A cysteine set in a run of acidic residues marked one edge of the site on the target, a copper chaperone from Bacteroidota. The sequence used may represent a single domain of that protein.

Target sequence: MIEVFKTDVIDRRQADRLIDQIHTIQSAYSATFDLEDCDKILRIKSTNGIVDACVIIRILRDFGFNAEVLADDDHVISQPFF

The starting design was a helical minibinder of 64 residues: MSDEEIFYIIMNNERLRIIYNIIFTRLKQGQESGLGKLYYRIGERVGVDPAEIRRFFLRRVAQQ

Predicted structure:
């Protein structure tokens, strides 16, 4: 399973430190950042199928950063077409 | 994977075409934020990293 977050992480050194901390706290999680995206995207992939967004948000907060789960557009797509 | 191959896979899948049109329309309107899950959904089906899907769309919009 994967979860996608918008963050305010800009610095690659801090992103790398966060990747290491996330893996230390939850070894099943692998993290990647796309810092070129305007949303400073963090993707969390879990090898055991569940990503706990609250854990990720707390880890970033403890390092002084914000993260929020990106909105899912499935509600827009699920509307019937005429 | 080339842009042509990515585009071919997308256009031969009805669900991916819908997502493509949403992303393309939003980017044309200058709405670059909030697209990361849609890039992931396409990348998952195409077999390409979502960051590369984002770059594909930015190139595609620039060609228009």
């Amino acid at each position: 399973m994967i979860e996608v977050f918008k963050t305010d992480v800009i610095d690659r050194r801090q992103a790398d430190r966060l990747i290491d901390q996330i893996h230390t706290i939850q070894s099943a999680y692998s993290a990647t950042f796309d810092l070129e995206d305007c949303d400073k995207i963090l993707r969390i992939k879990s090898t055991n199928g569940i990503v706990d967004a609250c854990v990720i948000i707390r880890i970033l907060r403890d390092f002084g950063f914000n993260a929020e789960v990106l909105a899912d557009d499935d509600h827009v797509i699920s509307q019937p077409f005429f | 994977m080339s842009d042509e191959e990515i585009f071919y896979i997308i256009m031969n899948n009805e669900r991916l075409r819908i997502i493509y049109n949403i992303i393309f329309t939003r980017l044309k309107q200058g709405q670059e934020s909030g697209l990361g899950k849609l890039y992931y959904r396409i990348g998952e089906r195409v077999g390409v990293d979502p960051a590369e899907i984002r770059r594909f769309f930015l190139r595609r919009v620039a060609q228009q």

Every structure and every verdict here came from computation, and no affinity was measured. Each variant was built on the working design, the best binder up to that point, and compared with it. All mutations were in the binder.

The first variant combined R15W, E32M and G36L. The original residues had only grazed the target: R15 at D74, E32 at C38, and G36 at V4, I41 and L70. The variant was predicted to bind far less strongly, and no reliable complex emerged. Leucine may have been too bulky for the gap at position 36, but the mutations could not be judged separately.

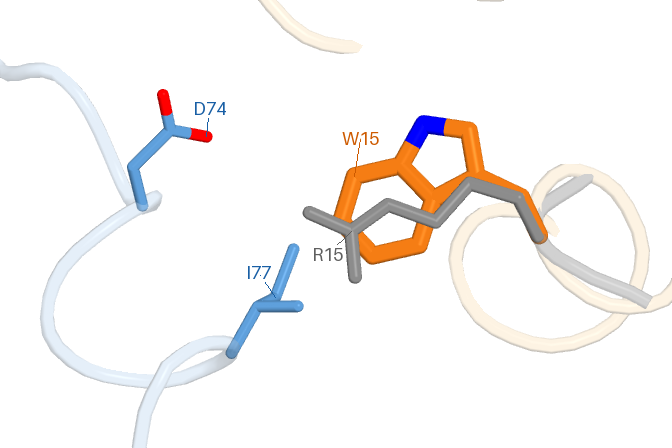
R15W laid onto the earlier pose near target D74 and I77, with the old side chain gray, the new one orange and target residues blue. Each close-up shows one of several predicted models, with close polar atoms joined by dashes; the description keeps to bonds found in a majority of the models.

R54G removed a helix 4 arginine that formed salt bridges with target D34 and E36 and lay against E36 and D37. Modelled with the target, this variant seemed a much weaker binder and found no settled position. Glycine presumably left nothing to cover the acidic loop, and it may also have destabilized the helix.

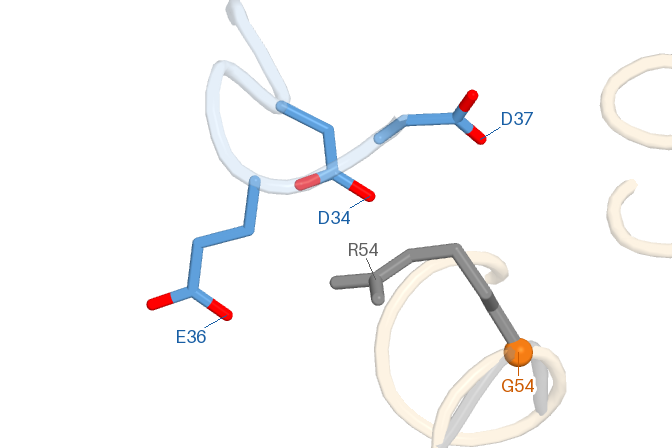
R54G laid onto the earlier pose, with target D34, E36 and D37.

R54Q replaced the same salt-bridging arginine with a neutral, polar side chain. The predicted effect was much weaker binding, again without a dependable placement. Glutamine apparently supplied neither the charge nor enough nonpolar contact to make up for it.

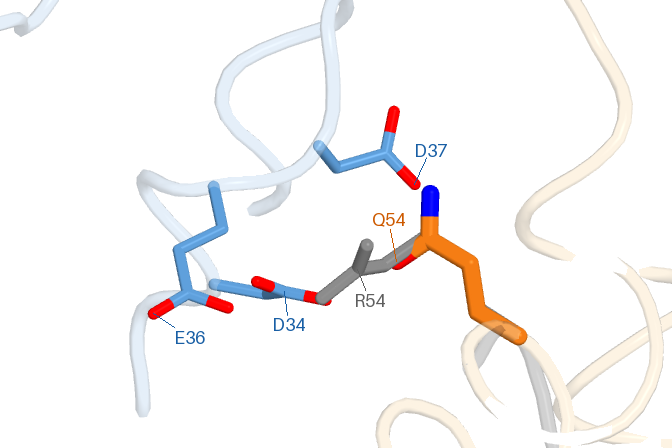
R54Q superimposed on the earlier pose beside target D34, E36 and D37.

E32S, G34H and K37M came together. In the binder's loop, E32 brushed target C38 and the G34 backbone hydrogen-bonded to target D39. K37, on helix 3, paired with target E3, rested on V4, L70 and D72, and hydrogen-bonded to the L70 backbone. With these mutations present, the binder's hold was expected to loosen greatly, and its position became uncertain. Losing either the lysine's amino group or the glycine's flexibility could have been responsible.

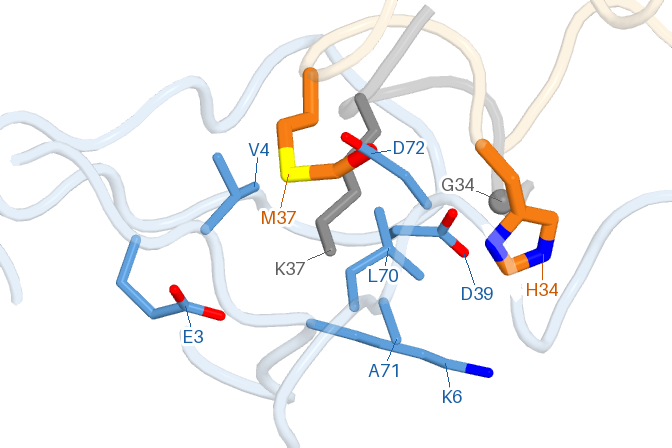
K37M and G34H near target E3, V4, D39, L70 and D72.

R41Y exchanged a helix 3 arginine, salt-bridged to target D72 and D74, for an aromatic ring. Given this mutation, predicted binding rose. Y41 lay against target I77. Binder R15 gained a hydrogen bond to the target's V76 backbone, the binder's G36 backbone gained one to target R43, and binder E44 paired with target K45, while binder D49 lost its salt bridge to R43. The nonpolar contact may have helped seat helix 3. R41Y was carried forward.

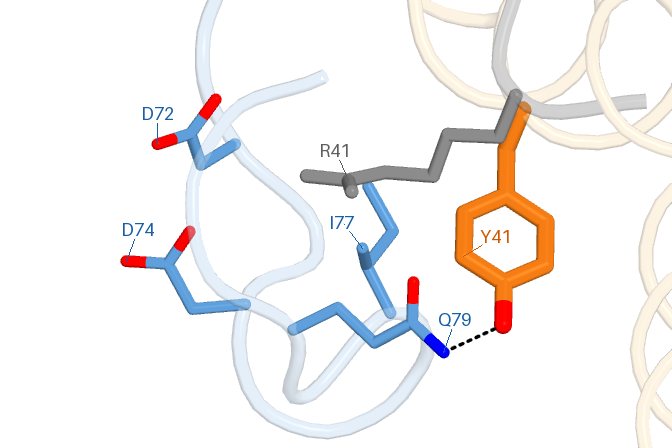
R41Y with target D72, D74, I77 and Q79.

K37H altered the lysine that now bridged target E3 and D72 and lay across V4 and L70. Following the mutation, the modelled complex was far less stable and had no clear arrangement. Histidine, shorter and mostly neutral, probably could not reproduce the lysine's reach or charge.

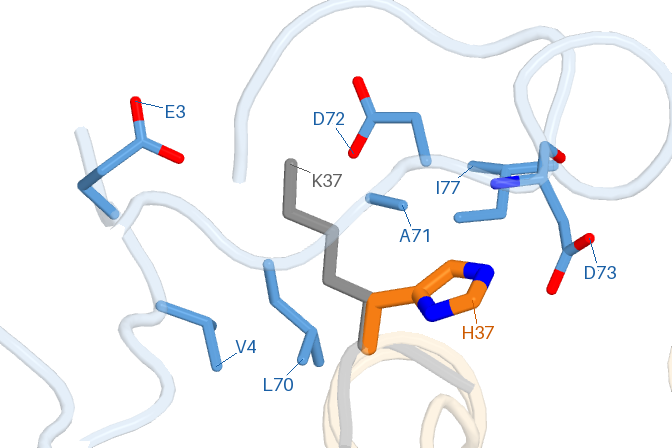
K37H laid onto the earlier pose among target E3, V4, L70 and D72.

The next variant carried R15K, I19R and Y40K. On helix 2, R15 hydrogen-bonded to the backbone of target V76 and I77, and I19 touched V76; on helix 3, Y40 covered target I2 and R43. By prediction, the variant bound much less strongly, and it could not be placed with confidence. Burying charges at two packing positions, one beside a target arginine, was a plausible cause, though no mutation was isolated.

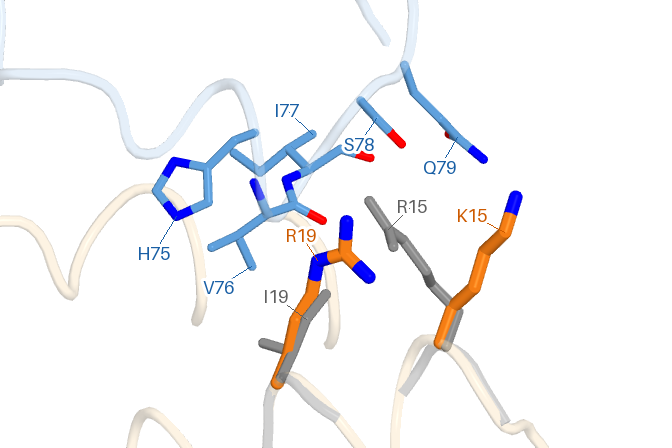
R15K and I19R overlaid on the earlier pose, along target H75 to Q79.

R15L changed only the arginine that bonded to the backbone of target V76 and I77. In the modelled complex it appeared a far weaker binder, with no trustworthy orientation. A leucine side chain cannot donate hydrogen bonds, which suggested that this link to the target's tail mattered at that stage.

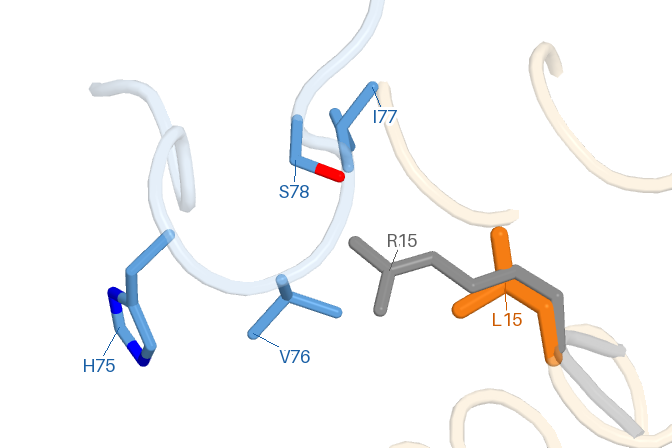
R15L laid onto the earlier pose beside target H75, V76, I77 and S78.

K37L put a branched hydrocarbon where lysine met target E3, D72, V4 and L70. The expected effect was that binding became much weaker, and no convincing complex formed. Nonpolar contact with V4 and L70 was apparently no substitute for a long side chain with a charged tip.

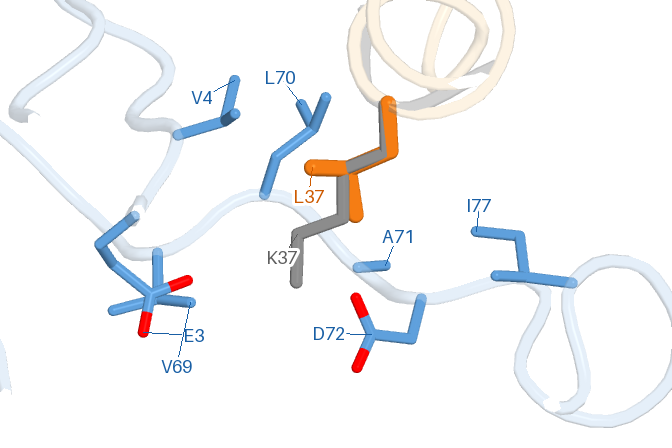
K37L superimposed on the earlier pose, with target E3, V4, L70 and D72.

E32P replaced the loop glutamate that skimmed target C38. With proline present, the binder's hold was predicted to tighten. P32 settled against C38, and binder S33 gained a hydrogen bond to target D39. Proline probably steadied the loop while removing a negative charge from an acidic neighbourhood. E32P joined R41Y in the working design.

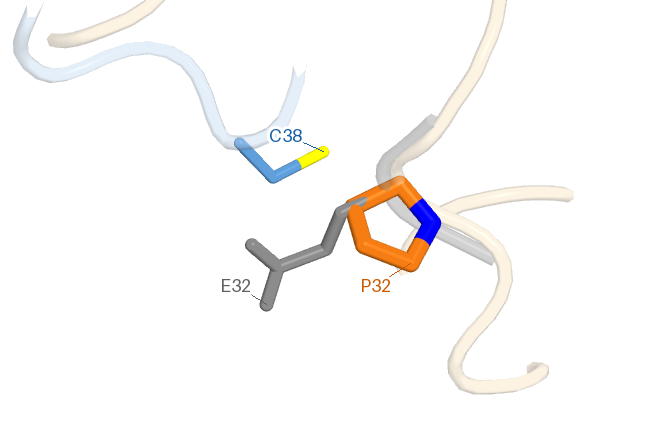
E32P beside target C38.

L38F, Y41H and R55M were tried together. L38 touched target I77, Y41 touched target I77 and F81, and R55 paired with target E36. Computed binding dropped sharply. F38 and H41 still reached I77, but M55 made no lasting contact. Binder R26 lost its salt bridge to target D73, and target R43 traded its hydrogen bond with binder G36 for a salt bridge with binder D49. The lost polar contacts may have contributed, but no single mutation could be blamed.

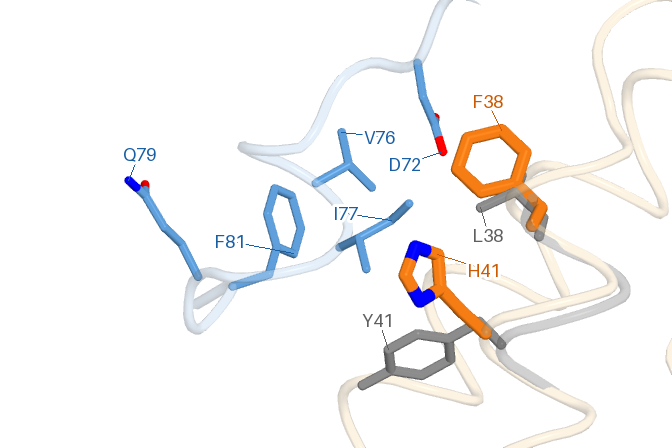
Y41H and L38F with target D72, V76, I77 and F81.

I22V, R26L and L38D changed a helix 2 isoleucine with no stable contact, the arginine paired with target D73, and the leucine on target I77. Following these mutations, the predicted complex was much less stable. The binder sat differently, with V22 on target I2 and R43, L26 on target K45, and D38 against target M1 and I2, hydrogen-bonding to the I2 backbone. A more negative binder surface was perhaps repelled by the target's D72 to D74 stretch.

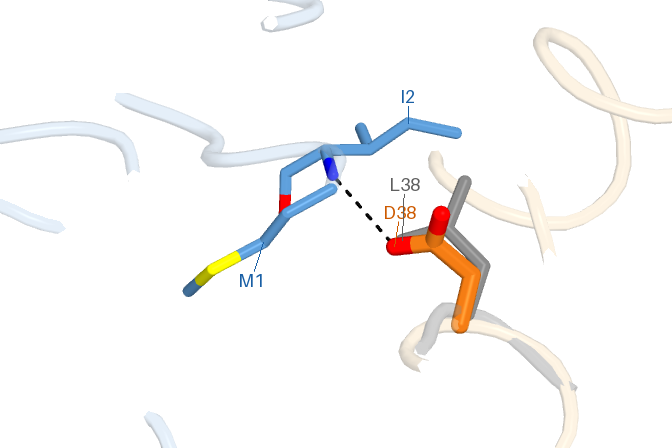
L38D near target M1 and I2, with the old binder laid onto the new pose.

K37V shortened the lysine, which at this point paired with target E3, touched V4 and L70, and bonded to the L70 backbone. The variant was expected to bind far less strongly and had no well-defined placement. Valine likely fell short of those polar partners, and it also suits helices poorly.

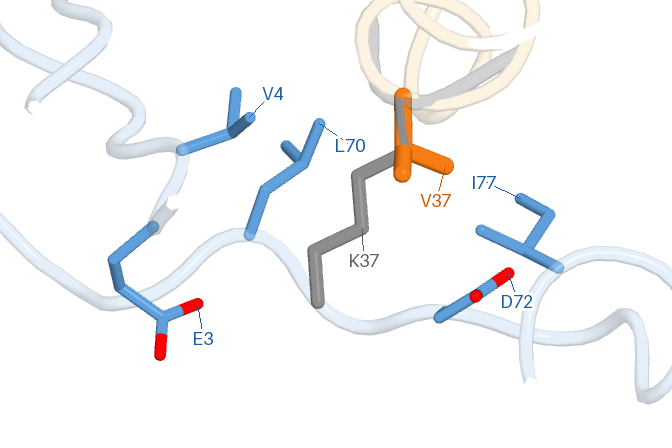
K37V overlaid on the earlier pose among target E3, V4, L70 and D72.

K37H was then tried with P32 in place, again replacing the lysine on target E3, V4 and L70. As modelled, it seemed a much weaker binder, and its position was unresolved. The proline in the loop evidently did not compensate for the missing lysine.

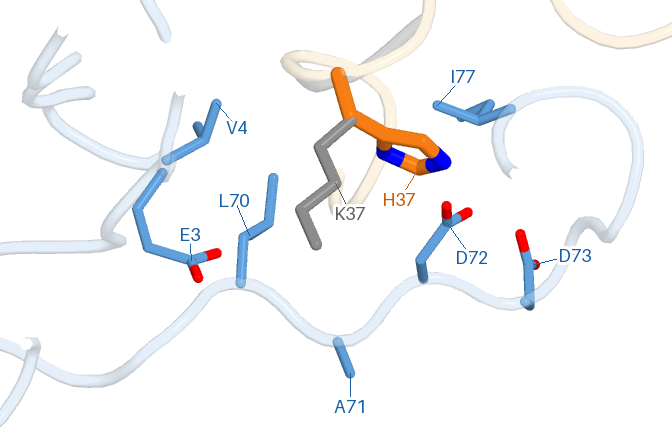
K37H laid onto the earlier pose near target E3, V4 and L70 to D73.

P50Q replaced a helix 4 proline that rested on target R43. The predicted effect was weaker binding. Q50 made only glancing contact with target D34 and R43, and R43 again left the binder's G36 backbone for binder D49. The compact proline ring may have helped hold that arginine toward G36.

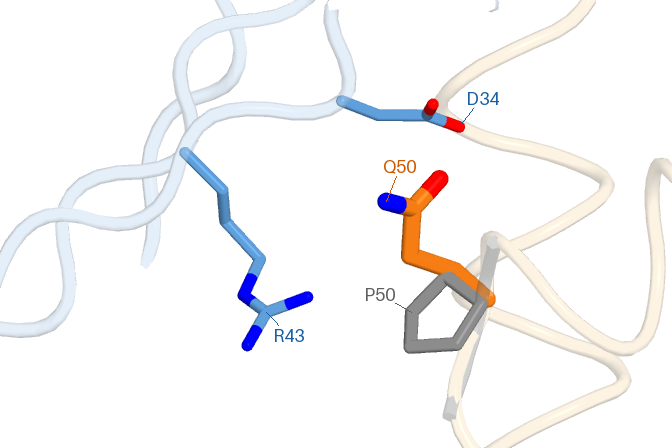
P50Q with target D34 and R43.

R26K, S33G and R54L altered the binder's partners for target D73, for D39, and for D34, E36 and D37, respectively. With all three present, the computed hold stayed about the same. K26 had no steady partner, G33 only brushed target C38 and D39, and binder K37 lost its salt bridge to target E3. However, L54 still covered target E36 and D37, and binder R55 now also leaned on E36. Leucine may have supplied packing that glycine and glutamine could not, although the surrounding design had also changed since those variants. These mutations were not kept.

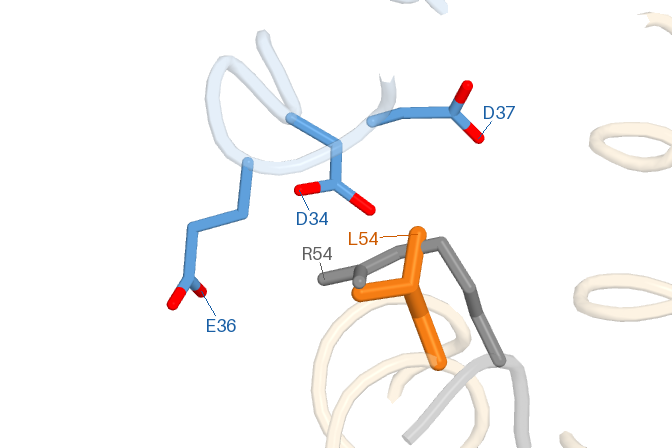
R54L against target D34, E36 and D37.

Y41R, R45E and A51V followed. Y41 lay on target I77 and F81, R45 on target F81, and A51 just reached target D34. Given these mutations, predicted binding rose. R41 formed a salt bridge with target D72, E45 made no persistent contact, and both V51 and binder R54 pressed against target D34. Closer packing by helix 4 may have outweighed the contacts given up on the tail. Arginine at 41 could not be credited alone, particularly as tyrosine had earlier outperformed it. This variant became the working design.

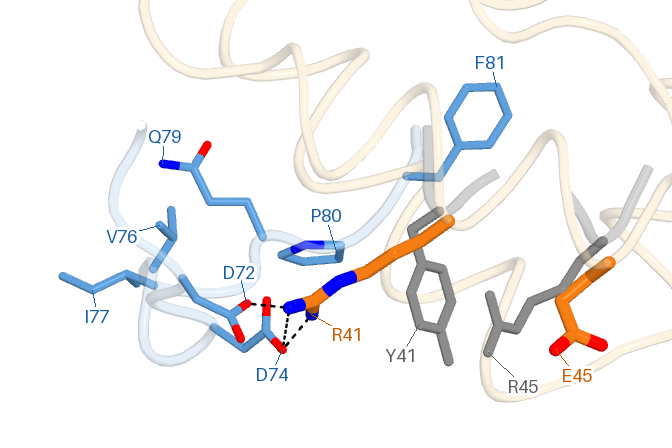
Y41R and R45E with target D72, D74, I77 and F81.

I22F enlarged a helix 2 residue that scarcely met target V76. Following the mutation, the modelled complex was about equally stable. F22 reached target I77, but that added contact brought no evident benefit, and the mutation was left out.

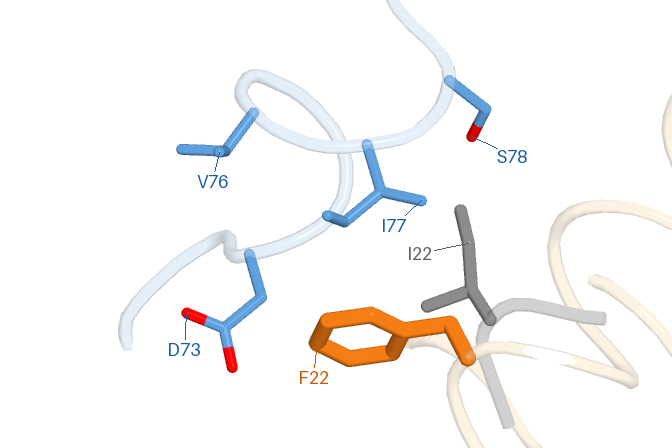
I22F near target D73, V76, I77 and S78.

G36E added a side chain to the helix 3 glycine whose backbone hydrogen-bonded to target R43. The variant was predicted to bind far less strongly, with no credible docked arrangement. Although glutamate might have paired with R43, there was probably no room for it so close to the target's strands, a reading consistent with the earlier variant containing G36L.

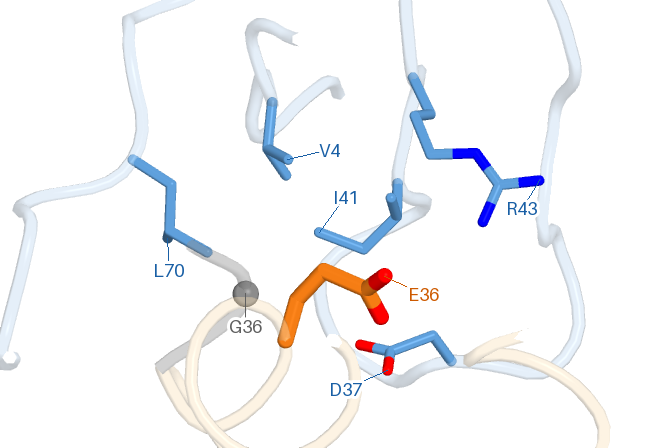
G36E laid onto the earlier pose among target V4, D37, I41, R43 and L70.

The best design overall carried E32P, R45E and A51V, with position 41 back to its original arginine. It was predicted to bind far better than the starting design, through a confidently modelled interface.

Final sequence: MSDEEIFYIIMNNERLRIIYNIIFTRLKQGQPSGLGKLYYRIGEEVGVDPVEIRRFFLRRVAQQ

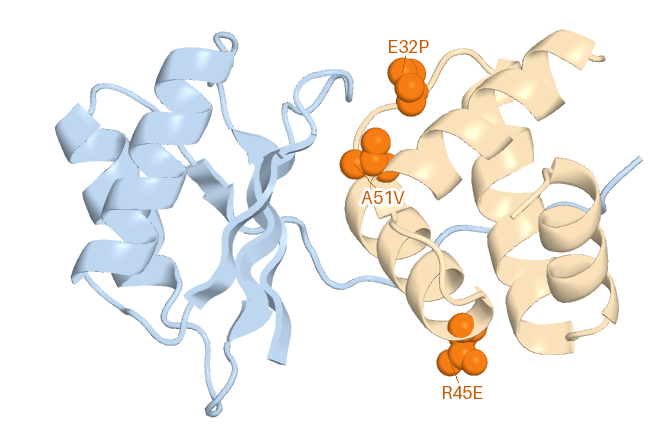
The final complex, with the target pale blue, the binder pale orange and the side chains that differ from the start as orange spheres.

The predictions favored a binder that held helix 3 close to the target's strands. That meant glycine at 36, with its backbone bonded to target R43, and lysine at 37, reaching across target V4 and L70 toward E3 and the L70 backbone. No replacement tried at 37 was tolerated, although the E3 salt bridge itself lapsed once without a net cost. Binder Y40 covered target I2 and K45, and position 41 accepted either arginine for target D72 or tyrosine for target I77, depending on the rest of the design.

Around the target's acidic loop, the models preferred proline at 32 against target C38, with binder S33 and G34 hydrogen-bonding to target D39. On helix 4, the favored design had proline at 50 on target R43, valine at 51 on target D34, and arginines at 54 and 55 facing target E36; leucine served at 54 in one combination. The predictions argued against bulk at 36, glycine or glutamine at 54, glutamine at 50 and leucine at 15. Less certainly, since those mutations came in groups, they also disfavored charges at the packing positions 19, 38 and 40.